# Designing a minibinder for a phage tail assembly protein

The target is a phage tail assembly protein from Morganellaceae, or possibly one domain of it. Its binding site is mostly helical, with a hydrophobic patch, an acidic stretch and a cluster of lysines and arginines.

Target sequence: MAEQKPLMLVDGIDHGGKRHLEFSVKIPVMRDVYDALDETEEVCGSADSKGADLYYRMALTKRALTQLGDIPQDDITTDFLLDNLTSLDYDVIDEAIKHAKKKRRDANKDVTASAPSS

The 92-residue starting binder: SNADEAAEALLDPEDRRYYRYLRSRLEGYLRKYERMLARDAAAGDGPGALSPAERKDARKKVAMVKYMLKDMQEDNAFALDDAEALVDFLEQ

All structures and binding changes described here are computed predictions, not experimental observations. Each variant edits the working design, the best binder so far, and is compared with it.

## Helix 4 and the middle of helix 3

What do Asp81Asn and Ala85Val do in binder helix 4, where Asp81 forms a salt bridge with target Arg105 and Ala85 grazes target Met30?

Result: Predicted affinity falls, and the binder cannot be placed reliably. Lost charge or added bulk could be responsible.

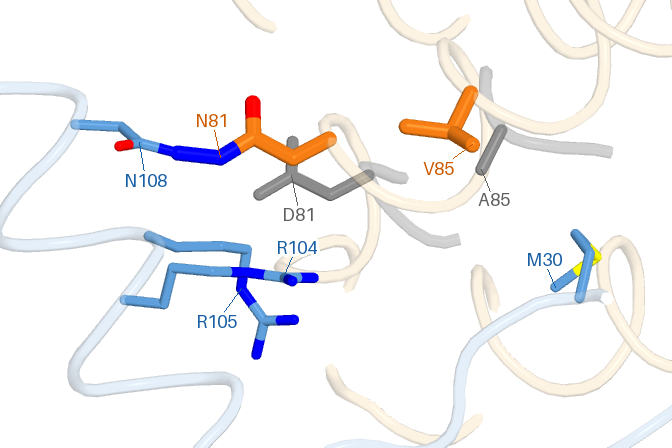
Asp81Asn and Ala85Val near target Met30 and Arg105, with old side chains gray, new ones orange and target residues blue. Here and below, any dashes link polar atoms that lie close in one sampled model; the text follows the consensus of the predictions, so the two can differ.

In helix 3, binder Tyr67 rests against target Leu37 and Tyr56 and hydrogen-bonds to target Asp53, while binder Met68 brushes target Met30. What follows from Tyr67Lys with Met68Val?

Result: The pair brings a predicted loss and an uncertain binding mode. Lysine may suit the nonpolar neighbors poorly, though the valine could also contribute.

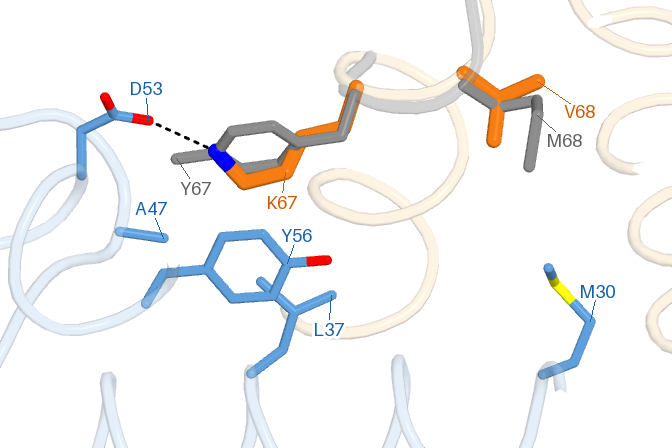
Tyr67Lys and Met68Val with target Met30, Leu37, Asp53 and Tyr56.

What if Tyr67Leu replaces that ring while Met64Arg replaces a helix 3 methionine lying against target Val33, Tyr34 and Leu37?

Result: This is computed to be unfavorable, with no dependable arrangement of the complex. A charge on the hydrophobic patch is a plausible cost, but neither edit is isolated.

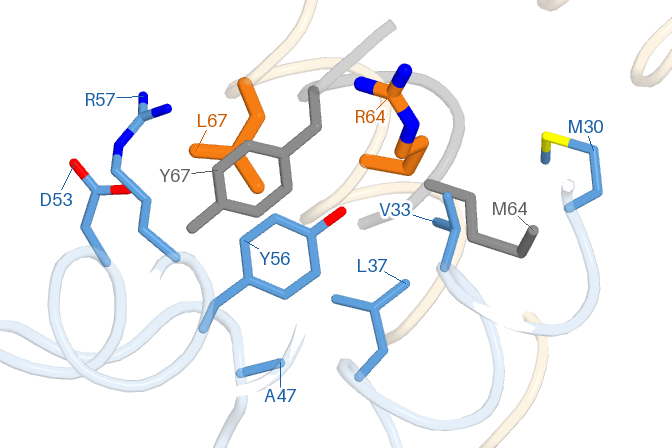
Met64Arg and Tyr67Leu with target Val33, Leu37 and Tyr56.

How does Tyr67Gln, at the same contact, fare alongside Asp12Thr, which changes a loop residue just reaching target Lys109?

Result: Predicted binding is reduced, and the binder's position is unclear. Polar glutamine may be a poor substitute for the ring's nonpolar surface.

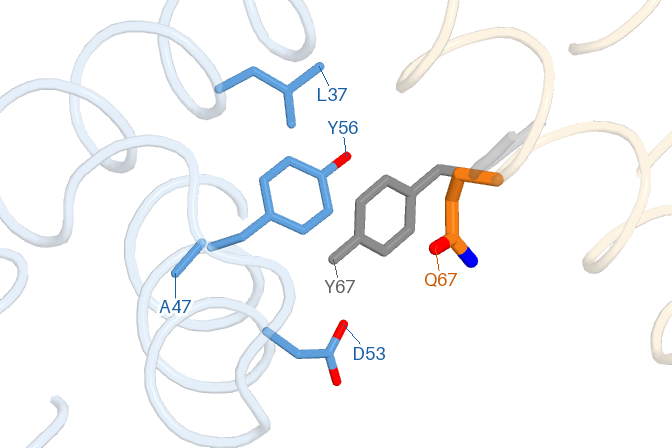
Tyr67Gln with target Leu37, Asp53 and Tyr56.

What about Tyr67Ser alone, removing the ring from target Leu37, Asp53 and Tyr56?

Result: The variant is expected to be a weaker binder and has no well-defined placement. Serine also carries a hydroxyl, but is probably too short and polar to fill this space.

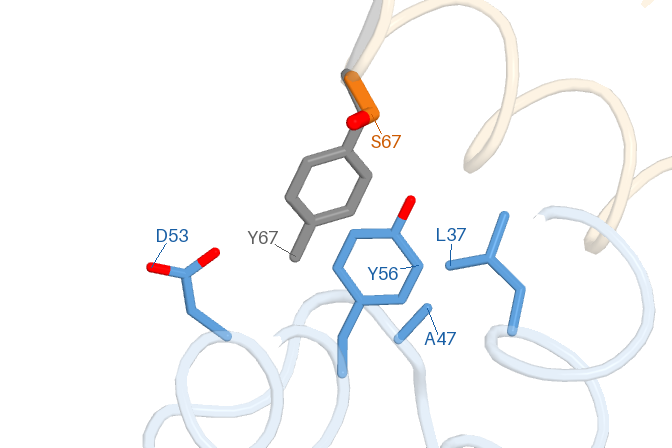
Tyr67Ser, laid onto the working design's pose, with target Leu37, Asp53 and Tyr56.

Binder Asp82, in helix 4, forms a salt bridge with target Lys101. What does Asp82Ile do?

Result: Predicted affinity falls, leaving the geometry uncertain. A bulky, branched hydrophobe may sit badly beside the lysine, so the missing charge need not be the cause.

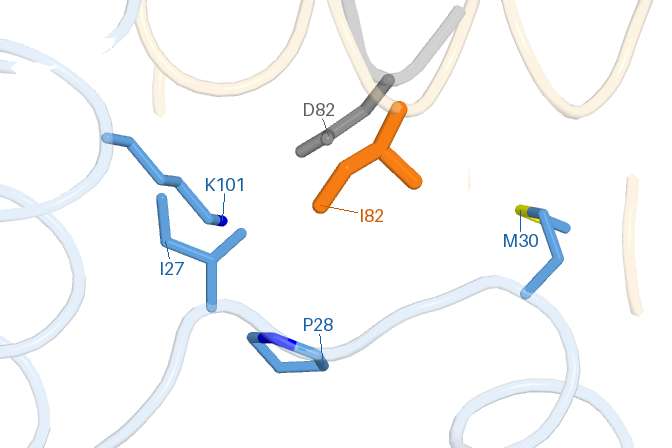
Asp82Ile with target Ile27, Met30 and Lys101.

What happens when Tyr67Ile replaces the ring beside target Leu37, Asp53 and Tyr56, and Asp12Gln alters the light contact with target Lys109?

Result: Predicted binding is about unchanged, so the start remains the working design. Gln12 has no lasting contact, Ile67 meets target Tyr56, and binder Lys70 is no longer near the like-charged target Arg57. Nonpolar packing and reduced repulsion may offset the lost hydrogen bond.

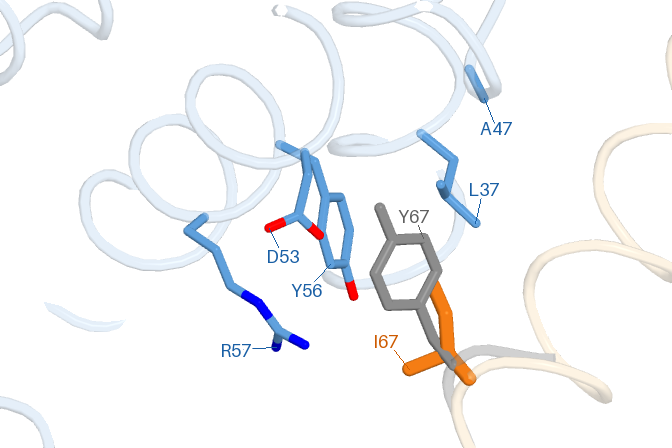
Tyr67Ile with target Leu37, Tyr56 and Arg57.

## The target's lysine cluster

Binder Phe78, in helix 4, lies against target Lys101 and Lys102. How does Phe78Leu compare?

Result: Predicted affinity rises sharply, and the edit joins the working design. Leu78 keeps the Lys102 contact, and binder Asp81 gains a salt bridge to target Arg104. A smaller aliphatic group may fit the lysines' hydrocarbon stems better, letting nearby charges pair.

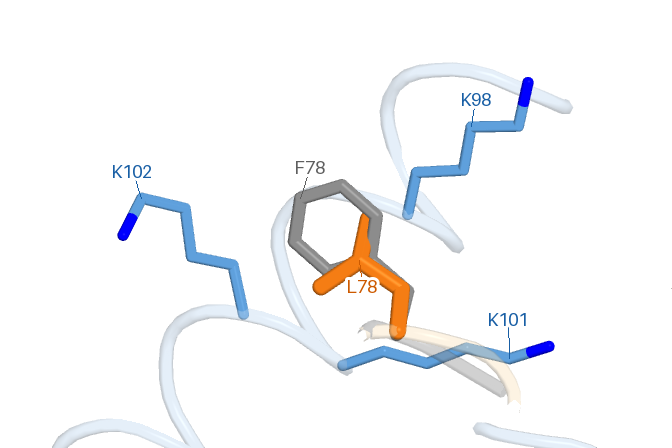
Phe78Leu with target Lys98, Lys101 and Lys102.

What comes of Asp75Glu, which lengthens a helix 3 acid paired with target Lys98?

Result: Predicted affinity holds level, and the edit is set aside. Glu75 leans on Lys98 and bridges to target Lys101 instead, while binder Ala77 settles against target Arg105. One lysine partner seems as useful as the other.

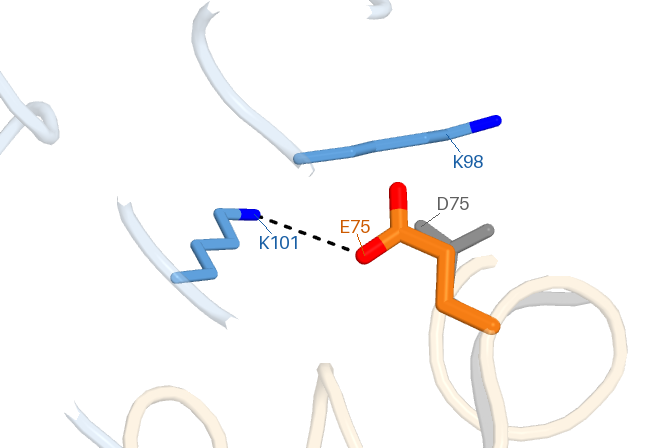
Asp75Glu with target Lys98 and Lys101.

Binder Ala77 skims target Arg105, and binder Leu78 touches target Lys102. What do Ala77Glu and Leu78Tyr do together?

Result: There is a predicted loss. Glu77 still only skims Arg105, while Tyr78 spreads across target Lys98, Lys101 and Lys102. Salt bridges disappear from binder Asp15 to target Arg105, and from binder Asp81 and Asp82 to target Arg104. A ring at 78 may hinder these pairings, although Glu77 could share the blame.

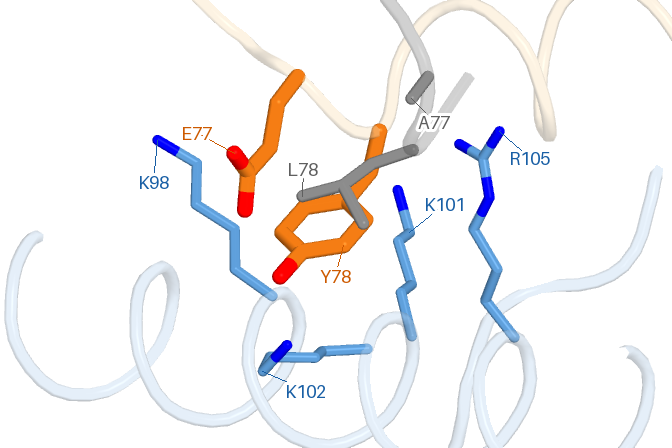
Leu78Tyr and Ala77Glu with target Lys98, Lys101, Lys102 and Arg105.

## Around target Met30

Binder Ala85, in helix 4, now sits against target Met30. What is the effect of Ala85Tyr?

Result: The edit is computed to be unfavorable. Tyr85 leaves Met30 and only grazes target Arg104. As the earlier valine variant also suggests, there may be room for just a small side chain.

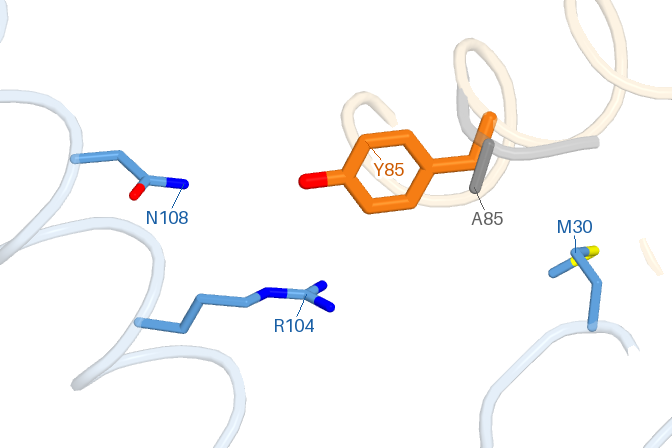
Ala85Tyr with target Met30, Arg104 and Asn108.

Neighboring binder Leu86 also contacts target Met30. How does Leu86Phe fare?

Result: Predicted binding is greatly reduced. Phe86 still meets Met30, and binder Lys60 reaches target Leu37, but binder Ala85 loses Met30 and binder Asp81 loses its bridge to target Arg104. The larger ring probably shifts helix 4.

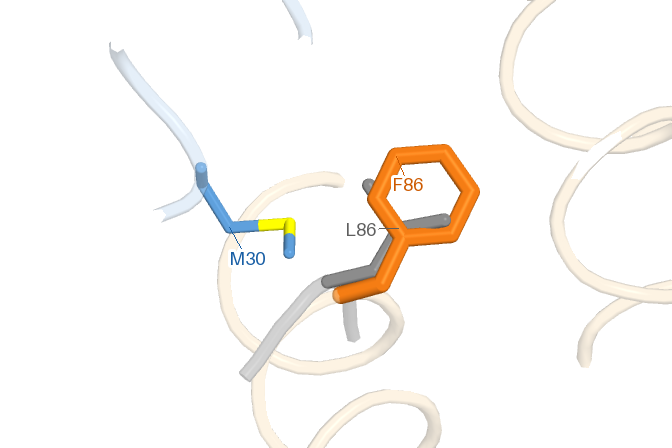
Leu86Phe with target Met30.

## Around target Arg105 and Tyr34

Binder Tyr18, in helix 2, has no consistent contact with the target. What does Tyr18Gln do?

Result: Predicted binding is improved, and the edit is carried forward. Gln18 hydrogen-bonds to target Arg105, which also gains packing from binder Leu80 and a salt bridge from binder Asp81. Binder Lys60 loses a hydrogen bond to target Tyr34. The flexible amide may help position the arginine among its partners.

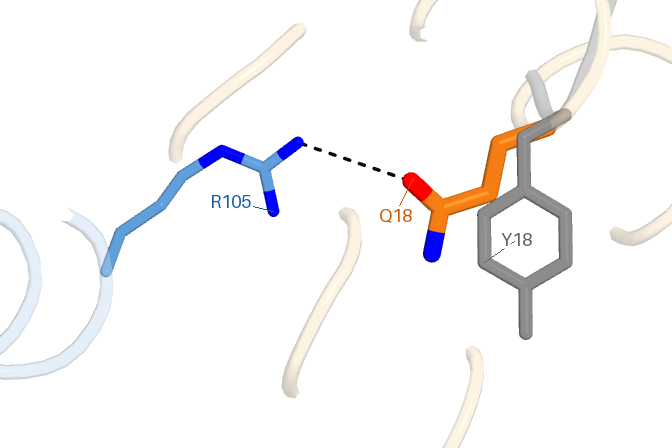
Tyr18Gln with target Arg105.

Binder Lys60, in helix 3, lies along target Tyr34, Leu37 and Asp38, forming a salt bridge with the last. What happens with Lys60Ile plus Asn76Gly, at a loop position lacking any steady contact?

Result: The pair gives a large predicted gain, and both edits enter the working design. Ile60 packs against target Tyr34 and Asp38, binder Lys61 also reaches Tyr34, and binder Lys56 pairs with target Glu42. Isoleucine may suit the aromatic surface, and glycine may ease the turn into helix 4, but their contributions cannot be separated.

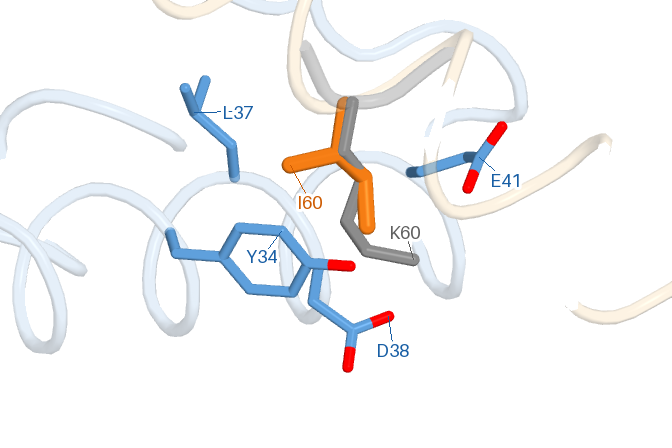
Lys60Ile with target Tyr34, Leu37 and Asp38.

What about Phe89Met, replacing a helix 4 ring that spans target Met30 and Tyr34?

Result: Predicted affinity is essentially the same, and Phe89 stays. Met89 only brushes Met30, binder Ala85 loses that contact, and binder Asp81 loses a hydrogen bond to target Asn108. The contacts do not explain this tolerance.

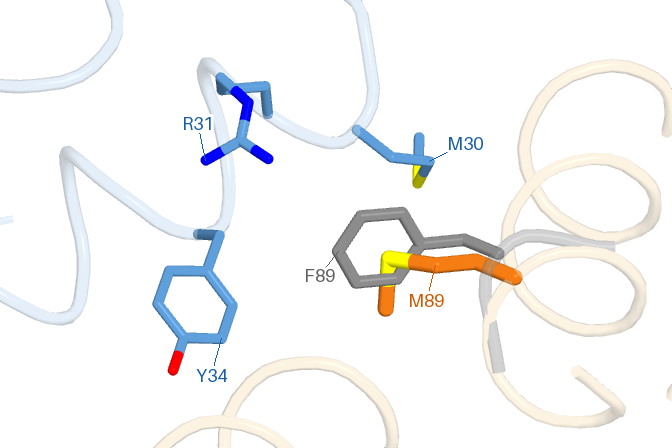
Phe89Met with target Met30, Arg31 and Tyr34.

Binder Met64 now covers target Met30, Val33, Tyr34 and Leu37. How does Met64Phe compare?

Result: The edit is computed to be neutral and is not kept. Phe64 covers the same residues, while binder Ile60 gains contact with target Leu37 and binder Ala63 loses it. Either large hydrophobe appears to serve.

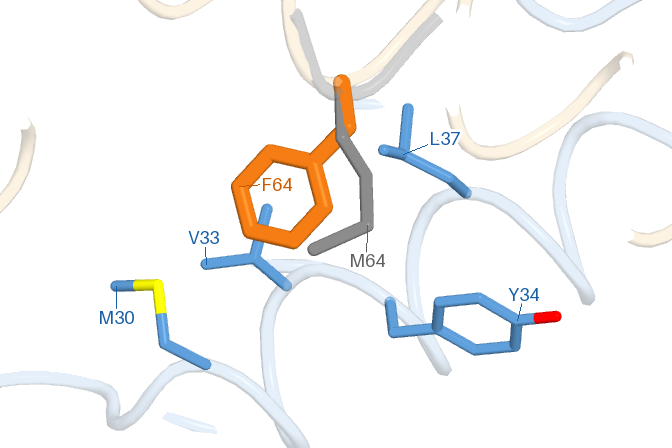
Met64Phe with target Met30, Val33, Tyr34 and Leu37.

## The charged flanks

What does Leu78Val do, shortening the side chain that rests on target Lys102?

Result: Predicted binding is little changed, so Leu78 remains. Val78 meets target Lys98 and Lys101 instead. Binder Tyr67 gains a hydrogen bond to the backbone of target Ala47, while binder Asp81 loses its bond to target Asn108. Compact aliphatic character seems to matter more than exact shape.

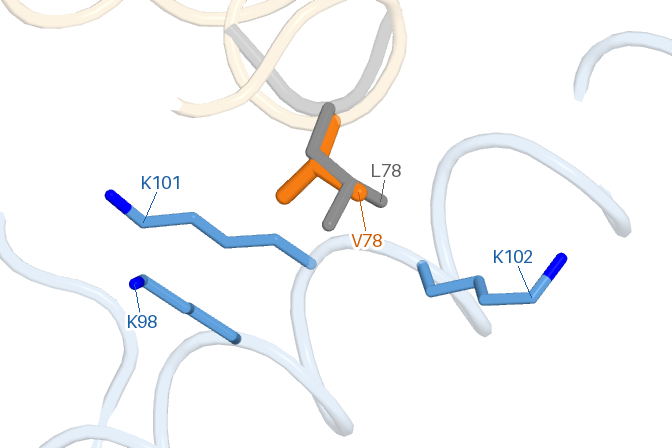
Leu78Val with target Lys98, Lys101 and Lys102.

Binder Lys70, in helix 3, hardly reaches target Asp53, while binder Asp82 bridges to target Lys101 and Arg104. What follows from Lys70Arg with Asp82Ala?

Result: There is no clear predicted gain or loss, and neither edit is kept. Arg70 pairs with target Asp53 but approaches the positive target Arg57, and Ala82 merely grazes target Met30. Binder Tyr67 bonds to the target's Ala47 backbone, while binder Asp81 loses target Arg104 and Asn108. The gains and losses may cancel.

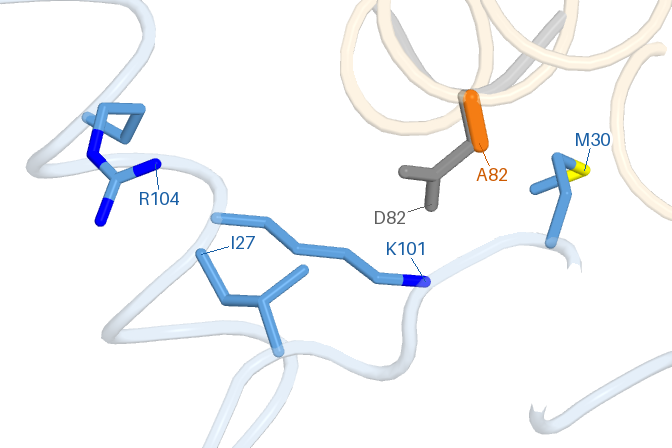
Asp82Ala with target Met30, Lys101 and Arg104.

## The whole interface

The best design carries Tyr18Gln, Lys60Ile, Asn76Gly and Phe78Leu. It is expected to be a much stronger binder than the start, and its interface is modelled with confidence.

Its sequence: SNADEAAEALLDPEDRRQYRYLRSRLEGYLRKYERMLARDAAAGDGPGALSPAERKDARIKVAMVKYMLKDMQEDGALALDDAEALVDFLEQ

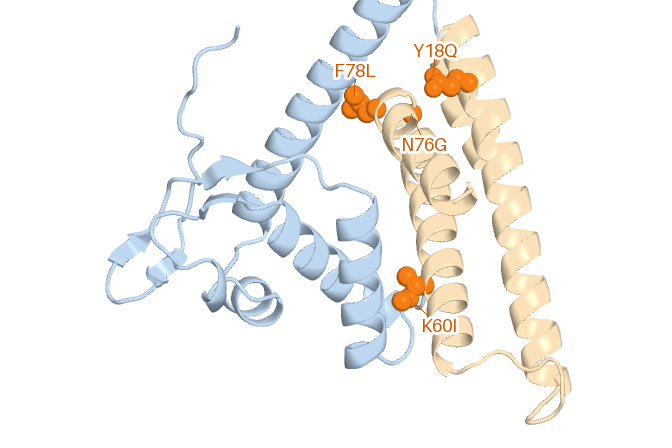
The final complex, with the target pale blue, the binder pale orange and side chains that differ from the start as orange spheres.

The predictions favor a nonpolar center over target Met30, Val33, Tyr34 and Leu37. On the binder, that means methionine or phenylalanine at 64 and 89, alanine at 85, leucine at 86, and isoleucine at 60, tested only with glycine at 76. Position 67 appears to need packing against target Tyr56, from tyrosine or possibly isoleucine.

Facing the target's basic cluster, they favor leucine or valine at 78 and glutamine at 18. Binder aspartates 12, 15, 75, 81 and 82 supply complementary charge there, while binder Lys56, Arg59 and Lys66 pair with the target's acidic residues.

They disfavor aromatic rings at binder positions 78, 85 and 86, serine at 67 and isoleucine at 82. Arginine at 64, asparagine at 81, and lysine, glutamine or leucine at 67 are also suspect, though each appears only alongside another edit.